The binder covered a mostly helical surface of a DUF5133 domain-containing protein from Streptomyces, where nonpolar side chains lay among charged ones. The binder was a 125-residue nanobody, numbered here sequentially rather than by an antibody scheme. All structures and changes in binding came from computation, not experiment.

Target sequence: MLLPDRHLVADLLSRYRAWERLVLADPLDTTTRSRFEDVAYTLCVLMGQRTAREAIVKAEAYLRRIKPVPIFPEGTERVGPGVGDRP

Starting nanobody: QVQLVESGGGSVQAGGSLRLSCAASGTTFRISLMGWFRQAPGKEREGVAALNTKDGSTYYADSVKGRFTVSLDNAKNTVYLQMNSLKPEDTALYYCAAGLASPRLVLNPEVYLYWGQGTQVTVSA

The nanobody's CDR3 loop supplied most of the starting interface, reaching from Leu8 and Arg15 of the target to Arg35, Asp38 and Val45. This design served as the first running best.

The first candidate, L100F/S102Y/E110K in CDR3, was predicted to weaken binding greatly. Leu100 had rested against the target's Val45 and Leu46, Ser102 had skimmed Asp38 and Tyr41, and Glu110 had formed a salt bridge with Arg15. No reliable pose emerged. Lysine could have repelled Arg15, although the new aromatic rings might also have crowded the interface.

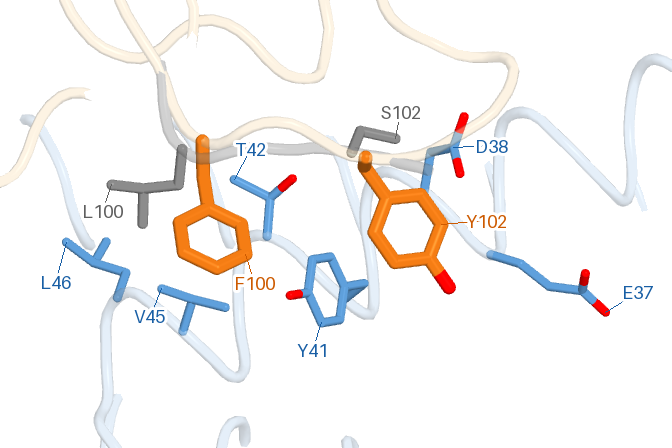
S102Y and L100F overlaid on the earlier pose near Asp38, Tyr41 and Val45, with old side chains gray, new ones orange and target residues blue. In every panel, a dashed line is a polar contact in that particular model; the text counts only contacts that most of the models share.

G99T/L105I/P109E, also in CDR3, was expected to enhance affinity. Ile105 preserved leucine's packing against the target's Ser34 and Arg35 and its backbone hydrogen bond to Asp38, while Thr99 and Glu109 only grazed the surface. Elsewhere in the loop, Ala101 gained packing on Thr42, Pro103 moved from Tyr41 to Asp38, and Arg104 added a backbone hydrogen bond to Asp38, though Leu100 loosened from Val45. The mutations may together have reseated the loop, and this became the running best.

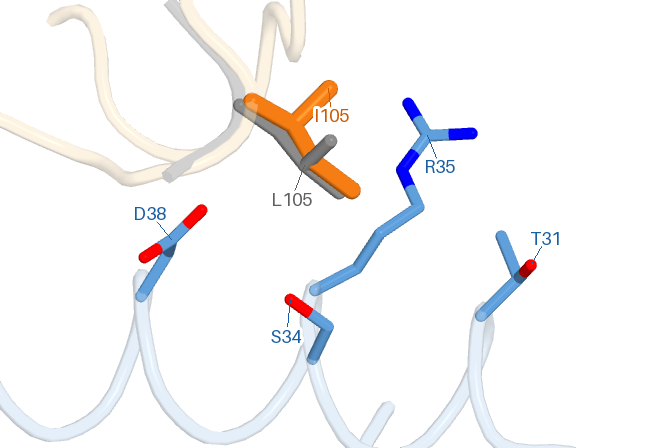
L105I beside the target's Ser34, Arg35 and Asp38.

N108R was predicted to be very harmful. Asn108 in CDR3 had packed against and hydrogen-bonded to the target's Arg35. Its replacement probably brought unwelcome bulk and like charge to that spot, and the complex could not be modelled confidently.

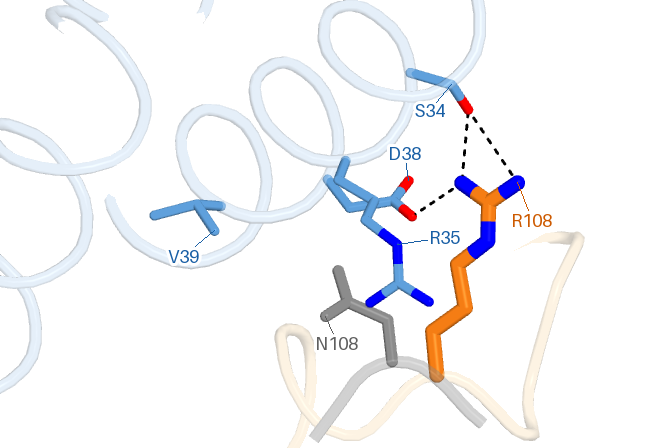
N108R near the target's Arg35 and Asp38.

A steep reduction in affinity was expected from I105R/E110D/L113R, which left the pose uncertain. Ile105 and Leu113 had offered nonpolar surfaces to the target's Arg35 and Leu12, respectively, and arginine plausibly suited neither. Aspartate preserved Glu110's charge but shortened its reach toward Arg15.

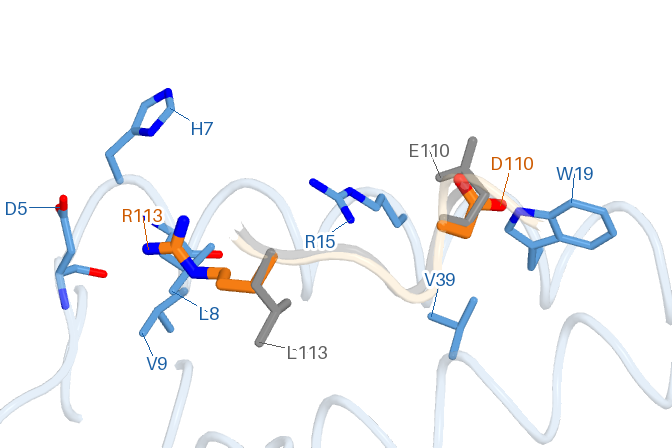
L113R and E110D overlaid on the earlier pose near the target's Leu8, Arg15 and Trp19.

S102P/Y112D was predicted to weaken binding severely. In CDR3, Ser102 had only brushed the target's Tyr41, whereas Tyr112 had made a backbone hydrogen bond to Arg15. No dependable pose was found, perhaps because proline constrained the loop or because losing the aromatic ring unsettled it.

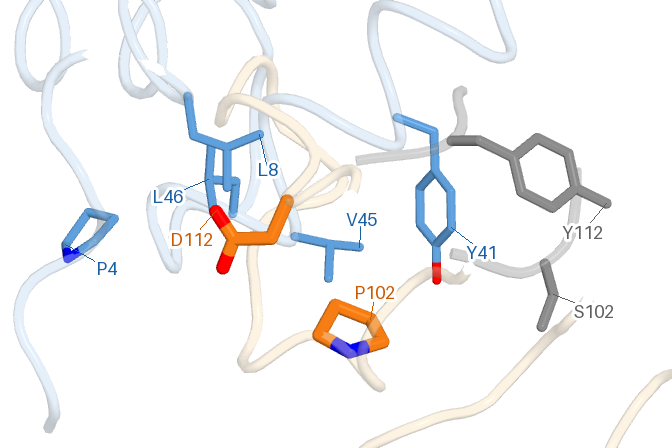
S102P and Y112D overlaid on the earlier pose near the target's Leu8 and Tyr41.

For L100R/N108D, affinity was expected to fall sharply. Aspartate might have seemed a natural partner for the target's Arg35, which Asn108 had contacted, but it arrived with a second charge where Leu100 had lightly touched nonpolar Val45. Without a trustworthy pose, their effects could not be separated.

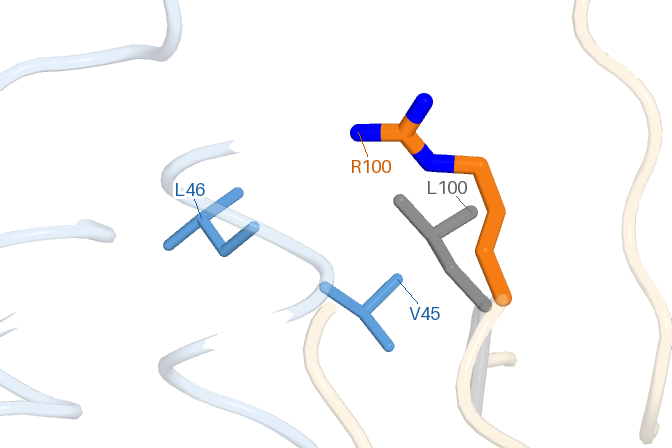
L100R overlaid on the earlier pose beside the target's Val45 and Leu46.

The single CDR3 mutation V111H was predicted to be highly harmful. Val111 had nestled against the target's Asp38, Val39 and Thr42. Histidine gave no convincing complex, suggesting that a larger, polar ring fitted this space poorly.

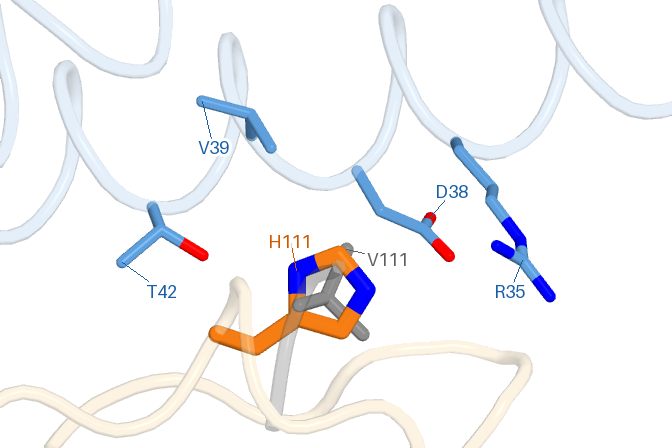
V111H among the target's Asp38, Val39 and Thr42.

R104K was expected to reduce affinity greatly. Arg104 in CDR3 had formed a salt bridge with the target's Glu37 and a backbone hydrogen bond to Asp38. Lysine retained the charge, yet the pose became uncertain, so arginine's reach or its broad hydrogen-bonding group may have mattered.

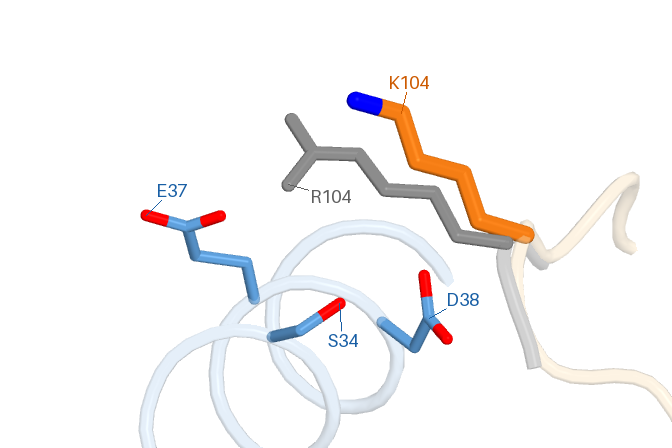
R104K overlaid on the earlier pose near the target's Glu37 and Asp38.

T53R/A101V was predicted to strengthen binding. Position 53 in CDR2 made no lasting target contact with either side chain. In CDR3, Val101 kept alanine's packing against Tyr41 and Thr42 and also reached Val45, although Glu110 lost packing on Arg15. Fuller nonpolar contact was a plausible explanation, but valine was not tested alone. Both mutations entered the running best.

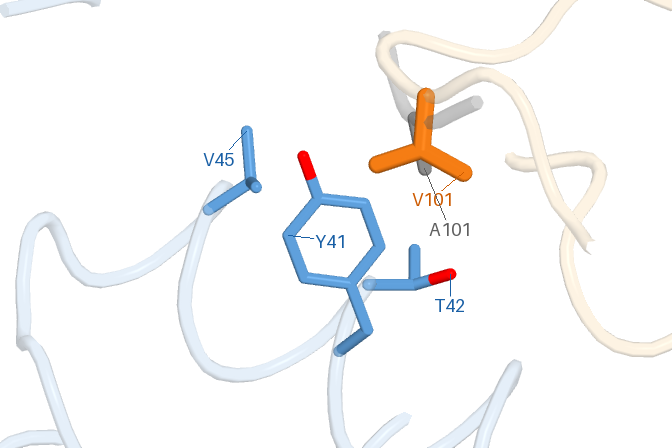
A101V against the target's Tyr41, Thr42 and Val45, with the old binder overlaid on the new pose.

With V101L, binding was predicted to weaken markedly. Leucine still met the target's Tyr41 and Val45 but lost Thr42, and the pose shifted. The binder's Leu100 regained Val45, while its framework residue Gln1 lost a hydrogen bond to the backbone of Leu3. The longer side chain apparently exceeded the available room.

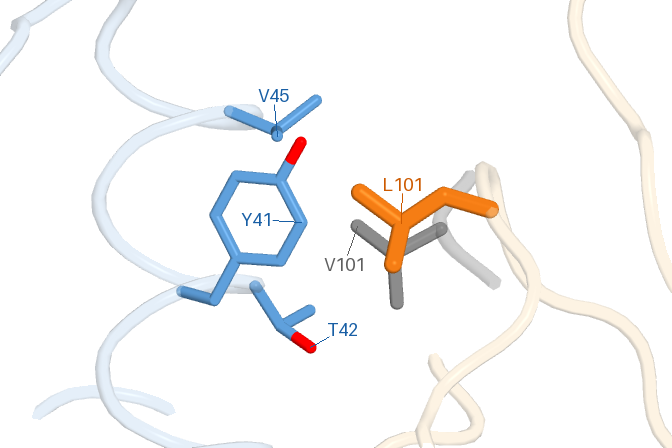
V101L beside the target's Tyr41, Thr42 and Val45.

N108R, tried on the updated running best, was again expected to reduce affinity drastically. Asparagine's contacts with the target's Arg35 gave way to an unresolved pose, consistent with the same conflict of size and charge.

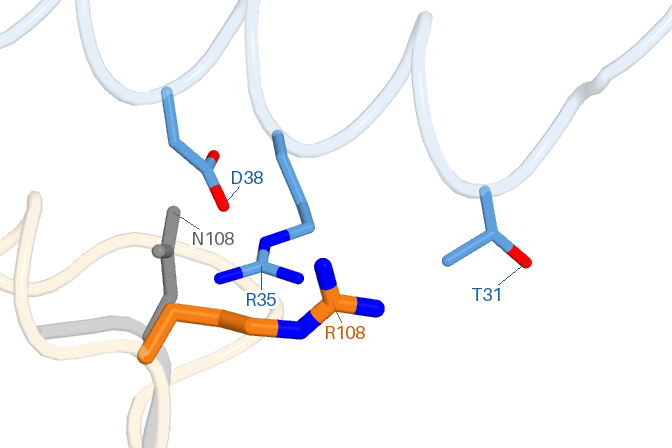
N108R overlaid on the earlier pose near the target's Arg35 and Asp38.

The CDR3 combination V101Q/Y112Q/Y114F was predicted to be very harmful and produced no credible pose. It put a longer, polar group in valine's place against the target's Tyr41, Thr42 and Val45, removed the ring from the residue whose backbone bound Arg15, and took the hydroxyl from the tyrosine touching Leu8. Any of these could have contributed.

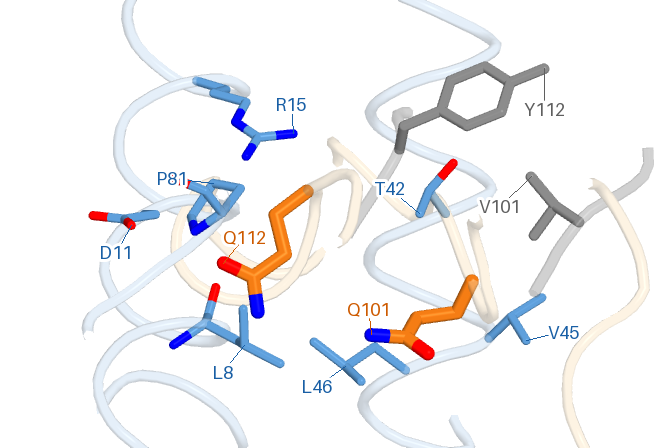
V101Q and Y112Q overlaid on the earlier pose near the target's Arg15, Thr42 and Val45.

S32G/I105T/N108R was expected to reduce affinity substantially. Position 32 in CDR1 stayed clear of the target. Thr105 hydrogen-bonded to Asp38 but gave up isoleucine's packing on Ser34 and Arg35, and Arg108 formed a salt bridge with Asp38 and a hydrogen bond to Ser34. The pose shifted, parting Val101 from Thr42 and costing Pro103 and Arg104 their contacts with Asp38. The new polar bonds apparently could not compensate.

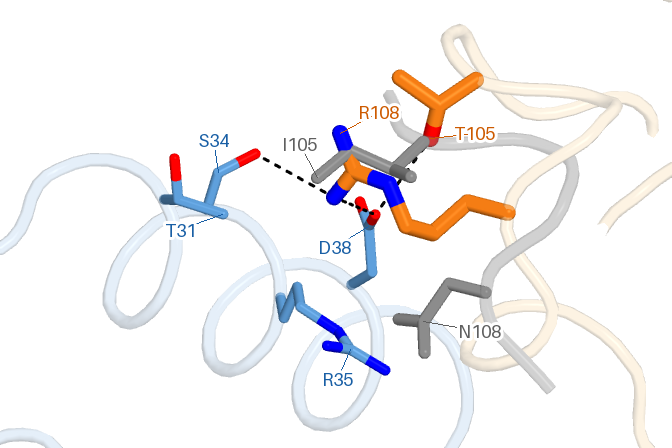
N108R and I105T near the target's Ser34, Arg35 and Asp38.

Much weaker binding was predicted for S102G/V111F/Y112F, whose placement on the target was unreliable. Phenylalanine may have overfilled Val111's space against Asp38 and Val39. Added flexibility at position 102, near Tyr41, or loss of the Tyr112 hydroxyl could also have played a part.

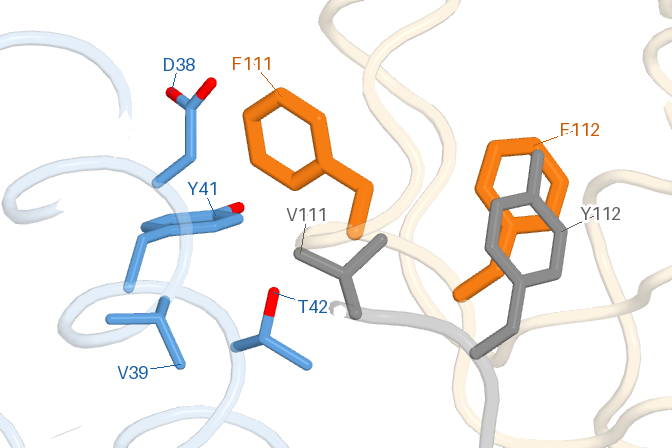
V111F and Y112F near the target's Asp38, Val39 and Thr42.

F29Y/I105W was predicted to be harmful. Neither ring at position 29 in CDR1 held steady contact with the target. Trp105 retained packing on Ser34 and Arg35 and added a hydrogen bond to Ser34, but the backbone bond to Asp38 disappeared, as did Asn108's bond to Arg35. Tryptophan's bulk may have displaced the loop.

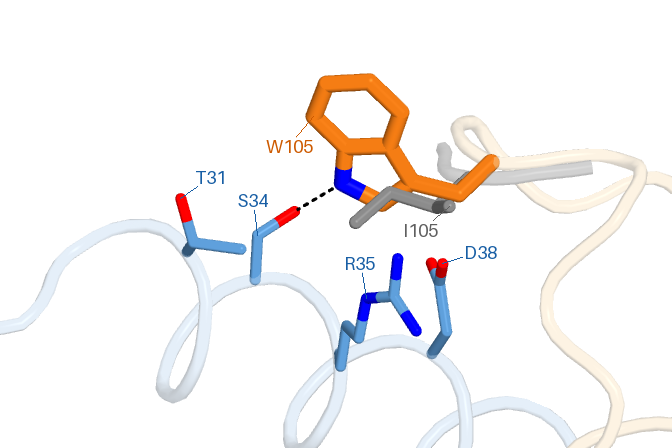
I105W beside the target's Ser34, Arg35 and Asp38.

Reduced affinity was expected for V111T. Threonine, shaped much like valine, still packed against the target's Asp38 but lost Val39, and the binder's Gln1 lost its bond to Leu3. Exchanging a methyl for a hydroxyl suggested that nonpolar character mattered here as well as size.

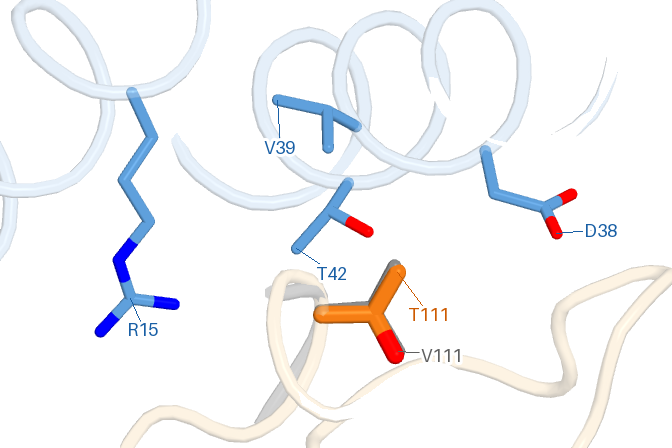
V111T near the target's Asp38 and Val39.

N108G was predicted to strengthen binding. Glycine surrendered asparagine's hydrogen bond and packing with the target's Arg35, but the binder's Glu110 now packed against that arginine. Leu100 regained Val45, and Arg30 in CDR1 hydrogen-bonded to the Val45 backbone, while Gln1 lost Leu3 and Ile105 lost Ser34. Removing the side chain may have given the loop room to settle, and this candidate became the running best.

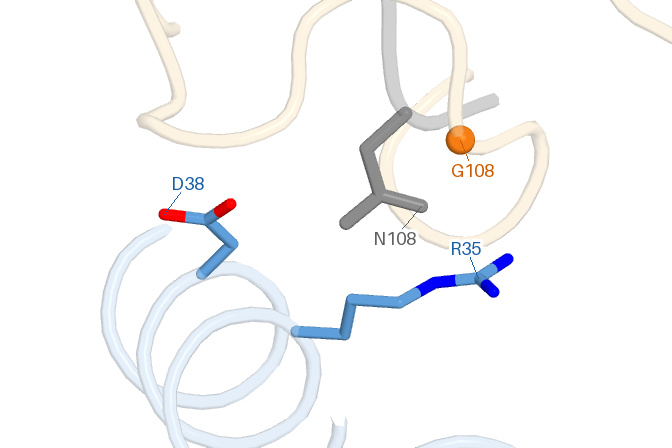
N108G near the target's Arg35 and Asp38.

The best design overall thus carried T53R/G99T/A101V/L105I/N108G/P109E. It had a confidently modelled interface and was predicted to bind far more strongly than the starting nanobody.

Final nanobody: QVQLVESGGGSVQAGGSLRLSCAASGTTFRISLMGWFRQAPGKEREGVAALNRKDGSTYYADSVKGRFTVSLDNAKNTVYLQMNSLKPEDTALYYCAATLVSPRIVLGEEVYLYWGQGTQVTVSA

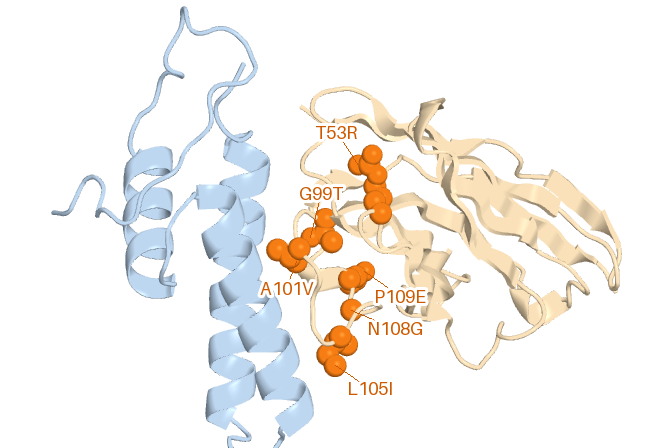
The final complex, with the target pale blue, the binder pale orange and side chains that differ from the start shown as orange spheres.

For this target, the predictions favored a CDR3 with closely fitted nonpolar side chains: Val101 against the target's Tyr41, Thr42 and Val45, Val111 against Asp38 and Val39, and Ile105 against Arg35. Leu100 covered Val45 and Leu46, while Leu113 and Tyr114 met Leu8. Backbone hydrogen bonds joined the binder's Arg104 and Ile105 to Asp38, and its Glu110 and Tyr112 to Arg15. Arginine was preferred to lysine at position 104, glutamate at 110 ended in a salt bridge with Arg35, and glycine fared best among the residues tried at 108. The predictions argued against anything larger than valine at 101 or 111, polarity at 111, arginine at 108, and new side-chain bonds gained at the expense of the backbone's hold on Asp38.